# Side-chain replacements in a minibinder against a DUF4168 domain-containing protein

The binder covers a largely helical surface of a DUF4168 domain-containing protein, where nonpolar side chains lie beside a loop and several basic residues. The starting design, a 67-residue minibinder, meets this surface with its N-terminus and its first and third helices.

Target sequence: MKNIIFALFALGISLQQVQAASAEQYVQAVEKINENYQQDTRNFLKTLDPMQRGFTAAQQAGFCQILGKYANDLYQAADVNRAYLDKQYANITKKDVIAQVLSSKEMQMLKRYNVQCNLN

Starting binder: LIIIEFIIYFAKQWLDEKKDPDSPFVKIIKRLIKKLEKSGGNSEDTEELIRLLIKYILKYLSKEDKE

All structures and outcomes here come from computational prediction, not from measurement. Each round modifies the parent sequence, meaning the best design so far, and is compared with it. Replacements always refer to the binder.

## Round 1

Scoring I4->Y suggests better binding to the target, and the replacement is kept. Both residues rest against target P50 and form a backbone hydrogen bond with it, while binder I50 loses contact with that proline. Aromatic rings often stack well on proline, a possible explanation for a gain that the contacts alone leave unexplained.

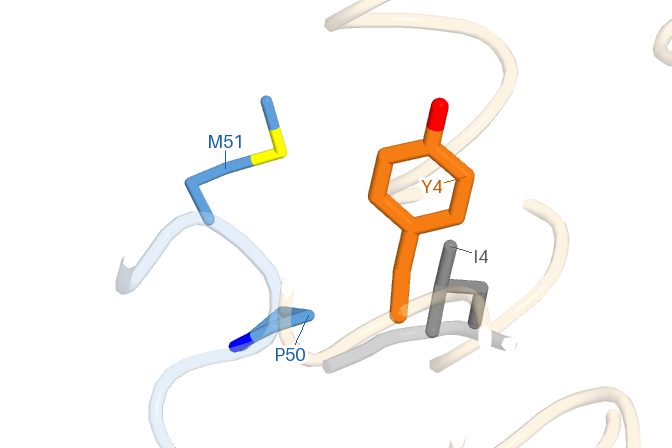
I4->Y beside target P50 and M51, with the old side chain gray, the new one orange and target residues blue. The close-ups each come from a single predicted structure, whose polar contacts are dashed; only those that persist from model to model count as bonds in the text.

## Round 2

Together, I3->V, Y4->V, E17->R and E64->Y produce much looser predicted binding, so the parent sequence stands. The variant cannot be placed reliably on the target. The valines shorten side chains that lie against the target loop around P50, which may matter, but no replacement is tested alone.

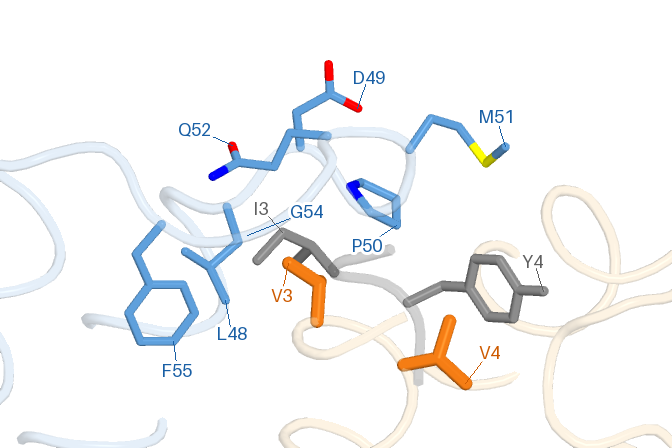
I3->V and Y4->V at target L48 to Q52, G54 and F55.

## Round 3

With L1->P and I3->L, predicted affinity improves, and both are carried forward. P1 keeps the backbone hydrogen bond to target G54 and contact with Y113, but leaves R112, which now forms a salt bridge with binder E5. L3 occupies nearly the same site as isoleucine, among target L48, F55 and Y113. Its different branching may fit better, though the two effects are not separated.

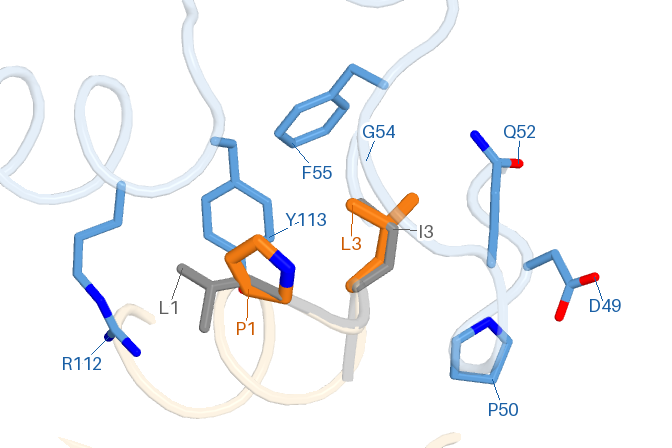
I3->L and L1->P near target P50, F55, R112 and Y113.

## Round 4

Here I2->Y, F6->V, L58->F and S62->D are examined. Predicted binding is enhanced, and all four enter the parent sequence.

Y2 adds contact and a hydrogen bond with target R53. The smaller V6 gives up target L45 and F63 but keeps F55, M109, L110 and Y113. F58 extends to target R42, and D62 turns a hydrogen bond with target K46 into a salt bridge, suiting this basic patch. Binder E5 exchanges its salt bridge for a hydrogen bond to target Y113. The credit belongs to the group.

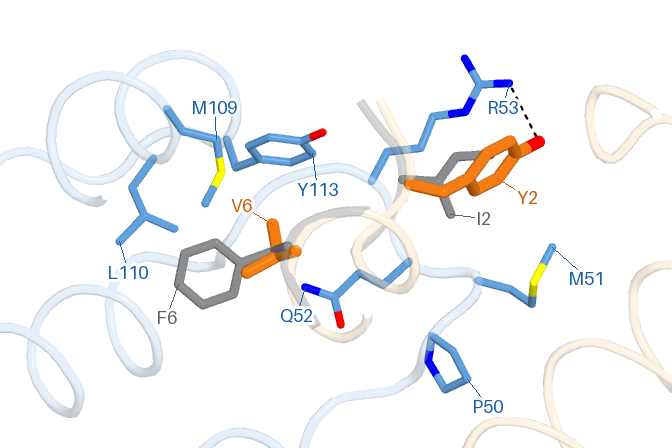
F6->V and I2->Y with target M51, R53, M109, L110 and Y113.

## Round 5

The computed verdict on Y2->F, L3->Y, F10->M and W14->D is greatly reduced binding, and the set is discarded. No dependable binding geometry emerges. Crowding at position 3, or a charge where W14 covers target T41 and L45, could contribute.

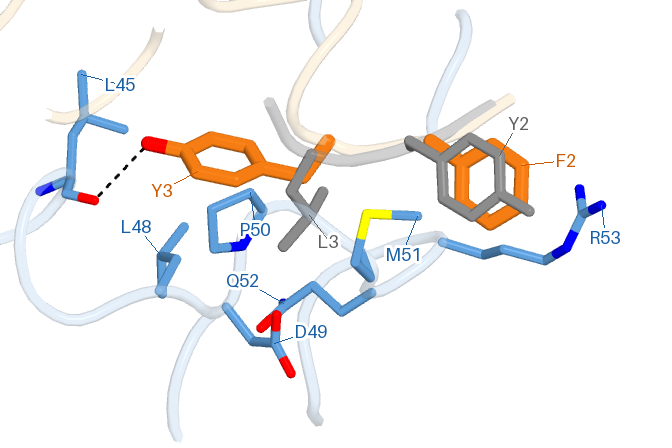
L3->Y and Y2->F near target L45 and L48 to R53.

## Round 6

With I7->Q and W14->M, predicted affinity stays about level, and neither is adopted. Q7 remains against target L45 and P50 and adds hydrogen bonds to the backbone of L45 and L48. M14 retains target T41 and R42 but loses Q38 and L45. Either both changes are tolerated or their effects cancel.

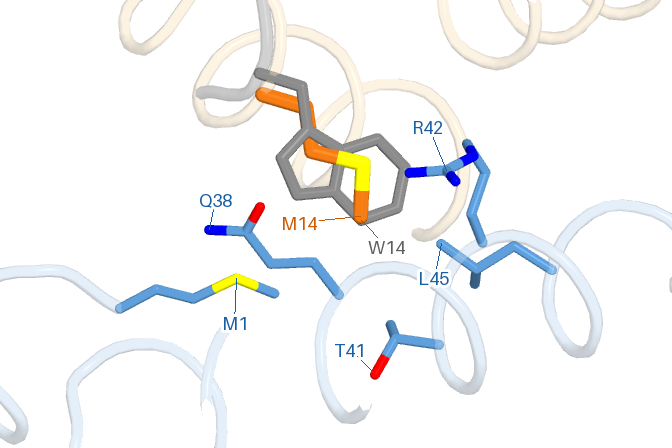
W14->M beside target Q38, T41, R42 and L45.

## Round 7

Scoring L3->V, E5->F, D62->E and D65->G suggests essentially unchanged binding, so the parent sequence remains. V3 loses target G54 and Y113, and F5 only grazes Y113, without glutamate's hydrogen bond. E62 preserves the salt bridge to target K46, whereas G65 gives up the one to R42. Valine at position 3 is thus tolerated here, and is unlikely to explain round 2 alone.

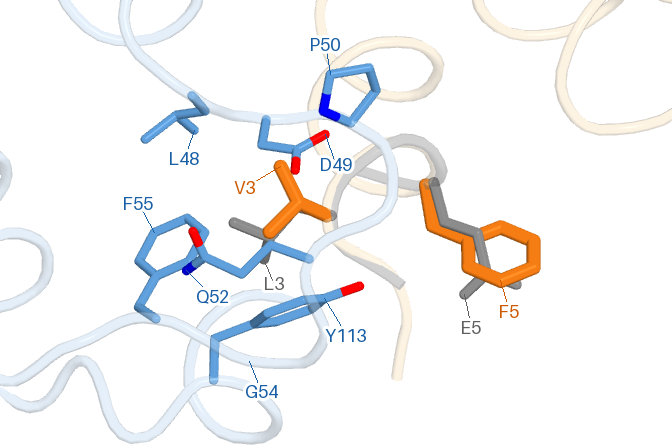
L3->V and E5->F near target L48, G54, F55 and Y113.

## Round 8

Y4->D and W14->F, compared with the parent sequence, produce far looser modelled binding and are dropped. D4 loses both the contact and the backbone hydrogen bond with target P50, and neighboring binder P1 and L3 also lose backbone bonds to the loop. F14 keeps only target R42 and L45. Since a smaller residue at position 14 is tolerated in round 6, the charge replacing Y4 is the likelier cause.

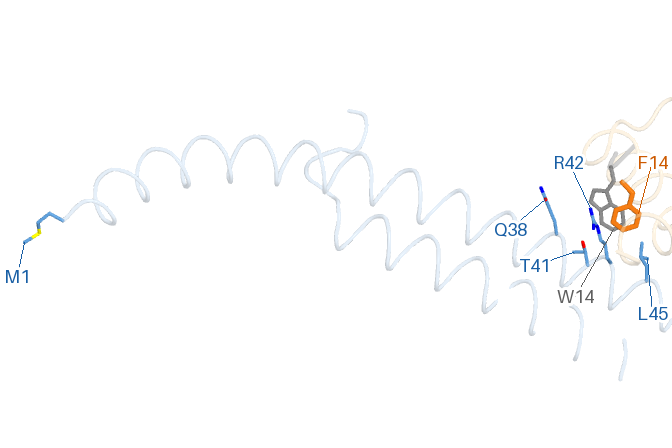
W14->F beside target Q38, T41, R42 and L45.

## Round 9

With Y2->F and L61->Y, predicted affinity is retained, and the parent sequence is unchanged. F2 still lies against target M51 and R53 but, lacking a hydroxyl, loses the hydrogen bond to R53. Y61 touches target R42 as leucine does. The hydroxyl at position 2 appears dispensable.

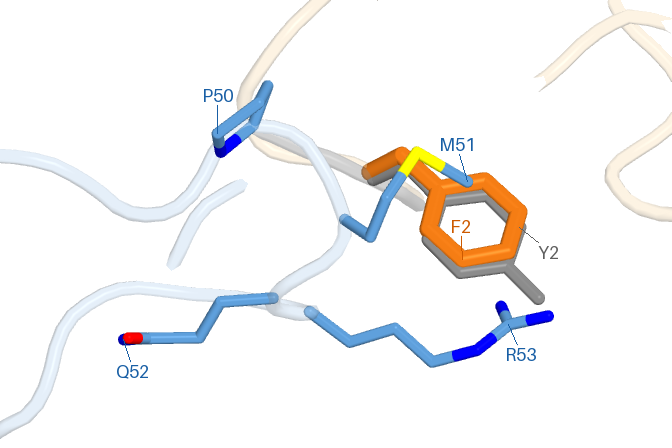
Y2->F beside target M51 and R53.

## Round 10

Here Y4->L and D62->Q are examined. Predicted binding is sharply diminished, and both are rejected. L4 keeps the contacts with target P50, but neutral Q62 loses the salt bridge to target K46. Binder P1, E47 and R51 also lose their interactions with target G54, M51 and D49, respectively. Removing the ring may unsettle the fit along this loop, although the lost charge could also contribute.

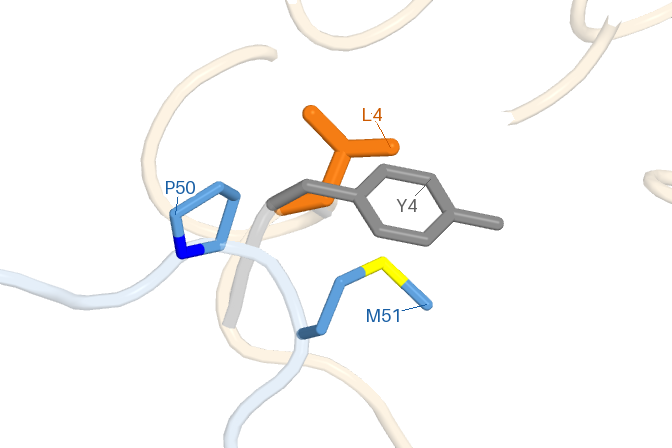
Y4->L beside target P50 and M51.

## Round 11

The verdict on A11->L and W14->Q is improved predicted binding, and the pair joins the parent sequence. Alanine makes no steady contact, whereas L11 reaches target R42 and L45. Q14 gives up target T41 and L45 but hydrogen-bonds to R42 and the backbone of Q38. The two plausibly divide tryptophan's job, with leucine covering nonpolar surface and glutamine meeting the polar edge.

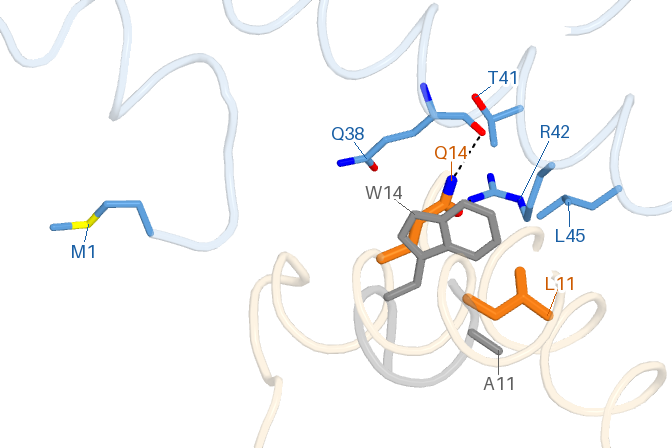
W14->Q and A11->L near target Q38, T41, R42 and L45.

## Round 12

With I7->M, affinity is expected to stay put, and isoleucine remains. Methionine keeps target L48 and P50 and adds L45, while binder Y2, L3 and E5 lose hydrogen bonds. Together with round 6, this suggests that position 7 accepts varied side chains of medium size.

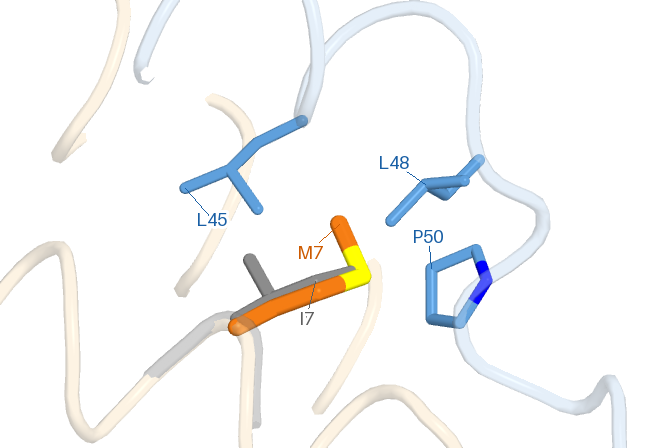
I7->M among target L45, L48 and P50.

## Round 13

Scoring P1->L suggests little change in binding, so proline stays. Leucine regains target R112 and keeps the interactions with G54 and Y113. This reversal hints that I3->L supplies the gain in round 3, although the surrounding sequence now differs.

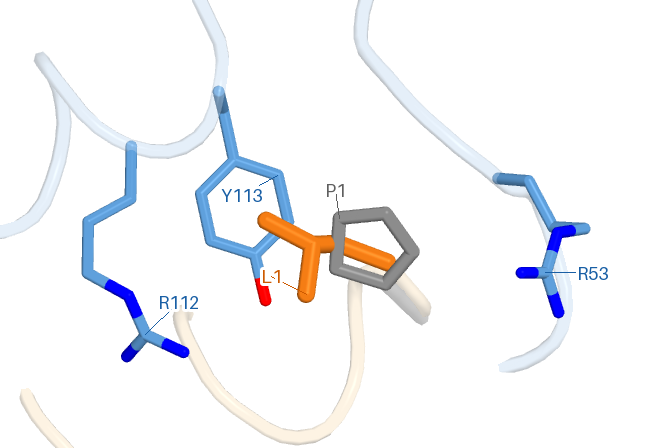
P1->L near target R53, R112 and Y113.

## Round 14

E17->Q produces roughly equivalent predicted binding and is not adopted. Both side chains hydrogen-bond to target Q38, an interaction that needs no negative charge.

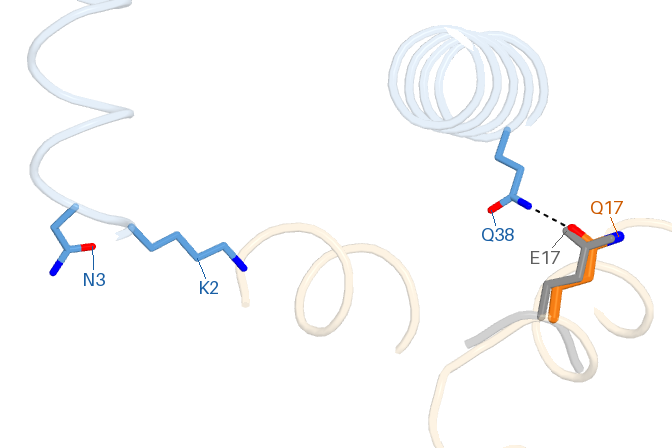
E17->Q near target K2, N3 and Q38.

## Round 15

With L3->Y and L61->V, predicted affinity falls far below that of the parent sequence, which is kept. V61 still touches target R42. Y3 gains hydrogen bonds to target Q52, Q59 and the backbone of G54 and F55, but loses Y113, while binder V6 loses target F55. Tyrosine may be too bulky here despite its new bonds. Round 5 is consistent with this, though neither round isolates it.

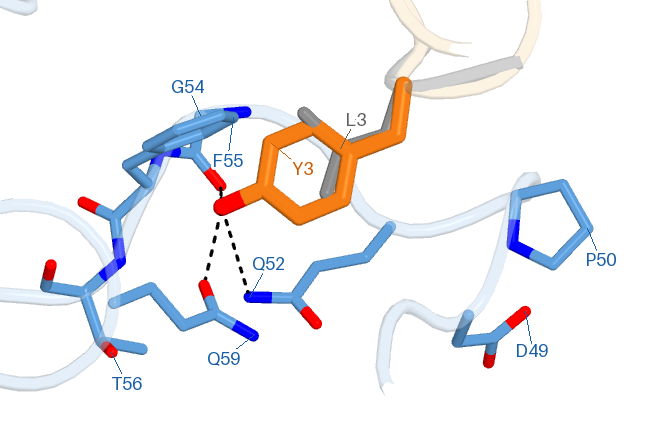
L3->Y near target Q52, G54, F55 and Q59.

## Round 16

Here Q13->L and I29->L are examined. Predicted binding is essentially unaffected, and neither is retained. Q13 only brushes target K2, whereas L13 lies against K105 and E106, charged residues that probably offer leucine little. Position 29, in the second helix, makes no steady target contact in either form.

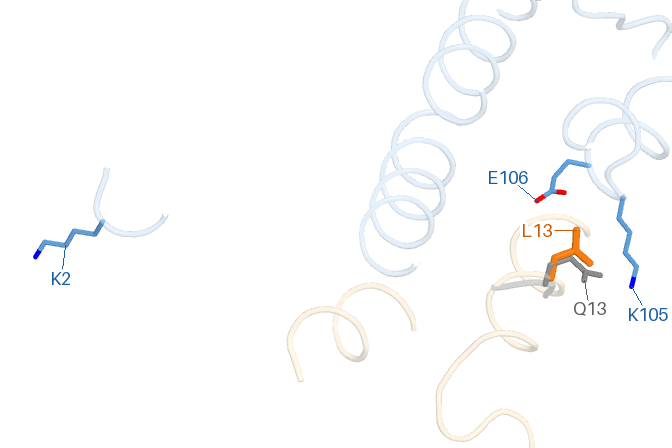
Q13->L near target K2, K105 and E106.

## Round 17

The computed verdict on F10->M and Q13->L is unchanged binding, leaving the parent sequence in place. M10 loses target T41 but preserves L45, F63, E106 and L110, and L13 again meets K105 and E106. A flexible nonpolar side chain apparently substitutes for the ring at position 10.

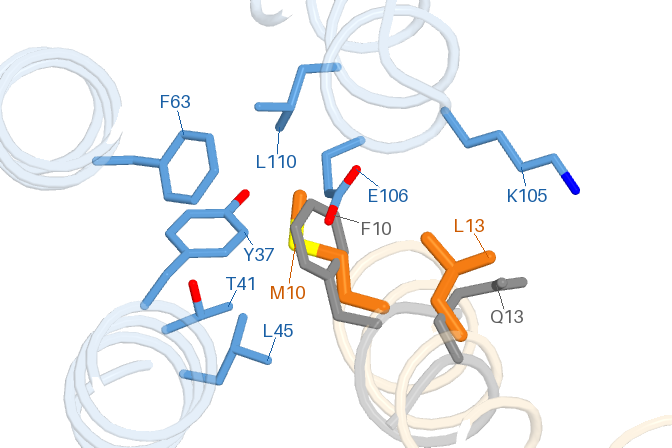
F10->M and Q13->L near target T41, L45, F63, K105, E106 and L110.

## Round 18

With K18->V and D62->A, predicted affinity holds about steady, and neither is carried forward. V18 removes a positive charge near target R42, while A62 forfeits salt bridges to target R42 and K46. Relieved repulsion may offset lost attraction, or both may matter little. The latter would point to Y4->L as the main problem in round 10.

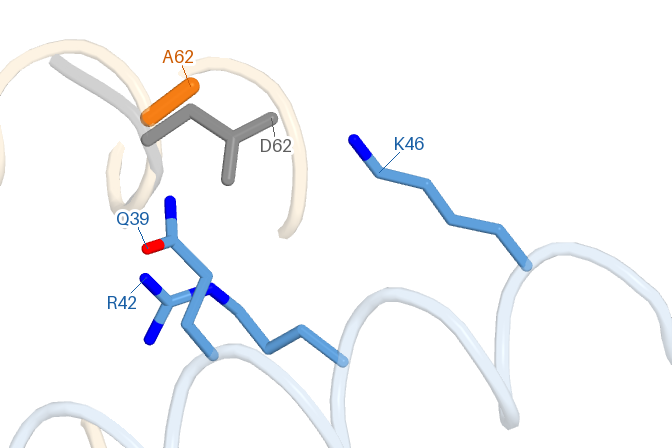
D62->A near target Q39, R42 and K46.

## The resulting design

The best design is that of round 11. It carries L1->P, I2->Y, I3->L, I4->Y, F6->V, A11->L, W14->Q, L58->F and S62->D, and is predicted to bind far better than the starting design, with a confidently modelled interface.

Final binder: PYLYEVIIYFLKQQLDEKKDPDSPFVKIIKRLIKKLEKSGGNSEDTEELIRLLIKYIFKYLDKEDKE

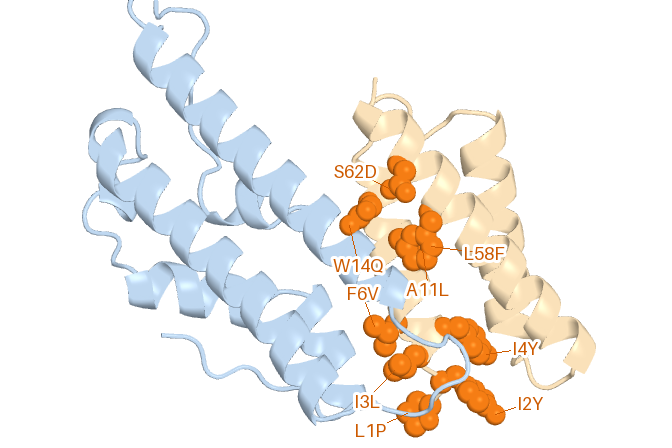
The final complex, with the target pale blue, the binder pale orange and side chains that differ from the start shown as orange spheres.

## What the predictions favor

The predictions favor a binder whose first four residues form backbone hydrogen bonds with the target loop at P50, Q52 and G54. Tyrosine is preferred at binder position 4, against target P50, and either tyrosine or phenylalanine serves at position 2. Position 3 suits a compact aliphatic residue such as leucine, beside target L48, F55 and Y113.

Binder V6, I7, F10 and L11 cover the nonpolar surface formed by target L45, L48, F55, F63 and L110, with methionine tolerated at positions 7 and 10. Glutamine at position 14, paired with L11, suits target Q38 and R42. Binder F58, D62 and D65 meet the basic patch at target R42 and K46, although each acid can be removed in certain combinations without a predicted penalty.

The changes to avoid are tyrosine at binder position 3 and loss of the ring at position 4. Both recur in variants with much weaker predicted binding, though always alongside other replacements. Extra contacts alone, as at positions 7 and 13, bring no predicted gain.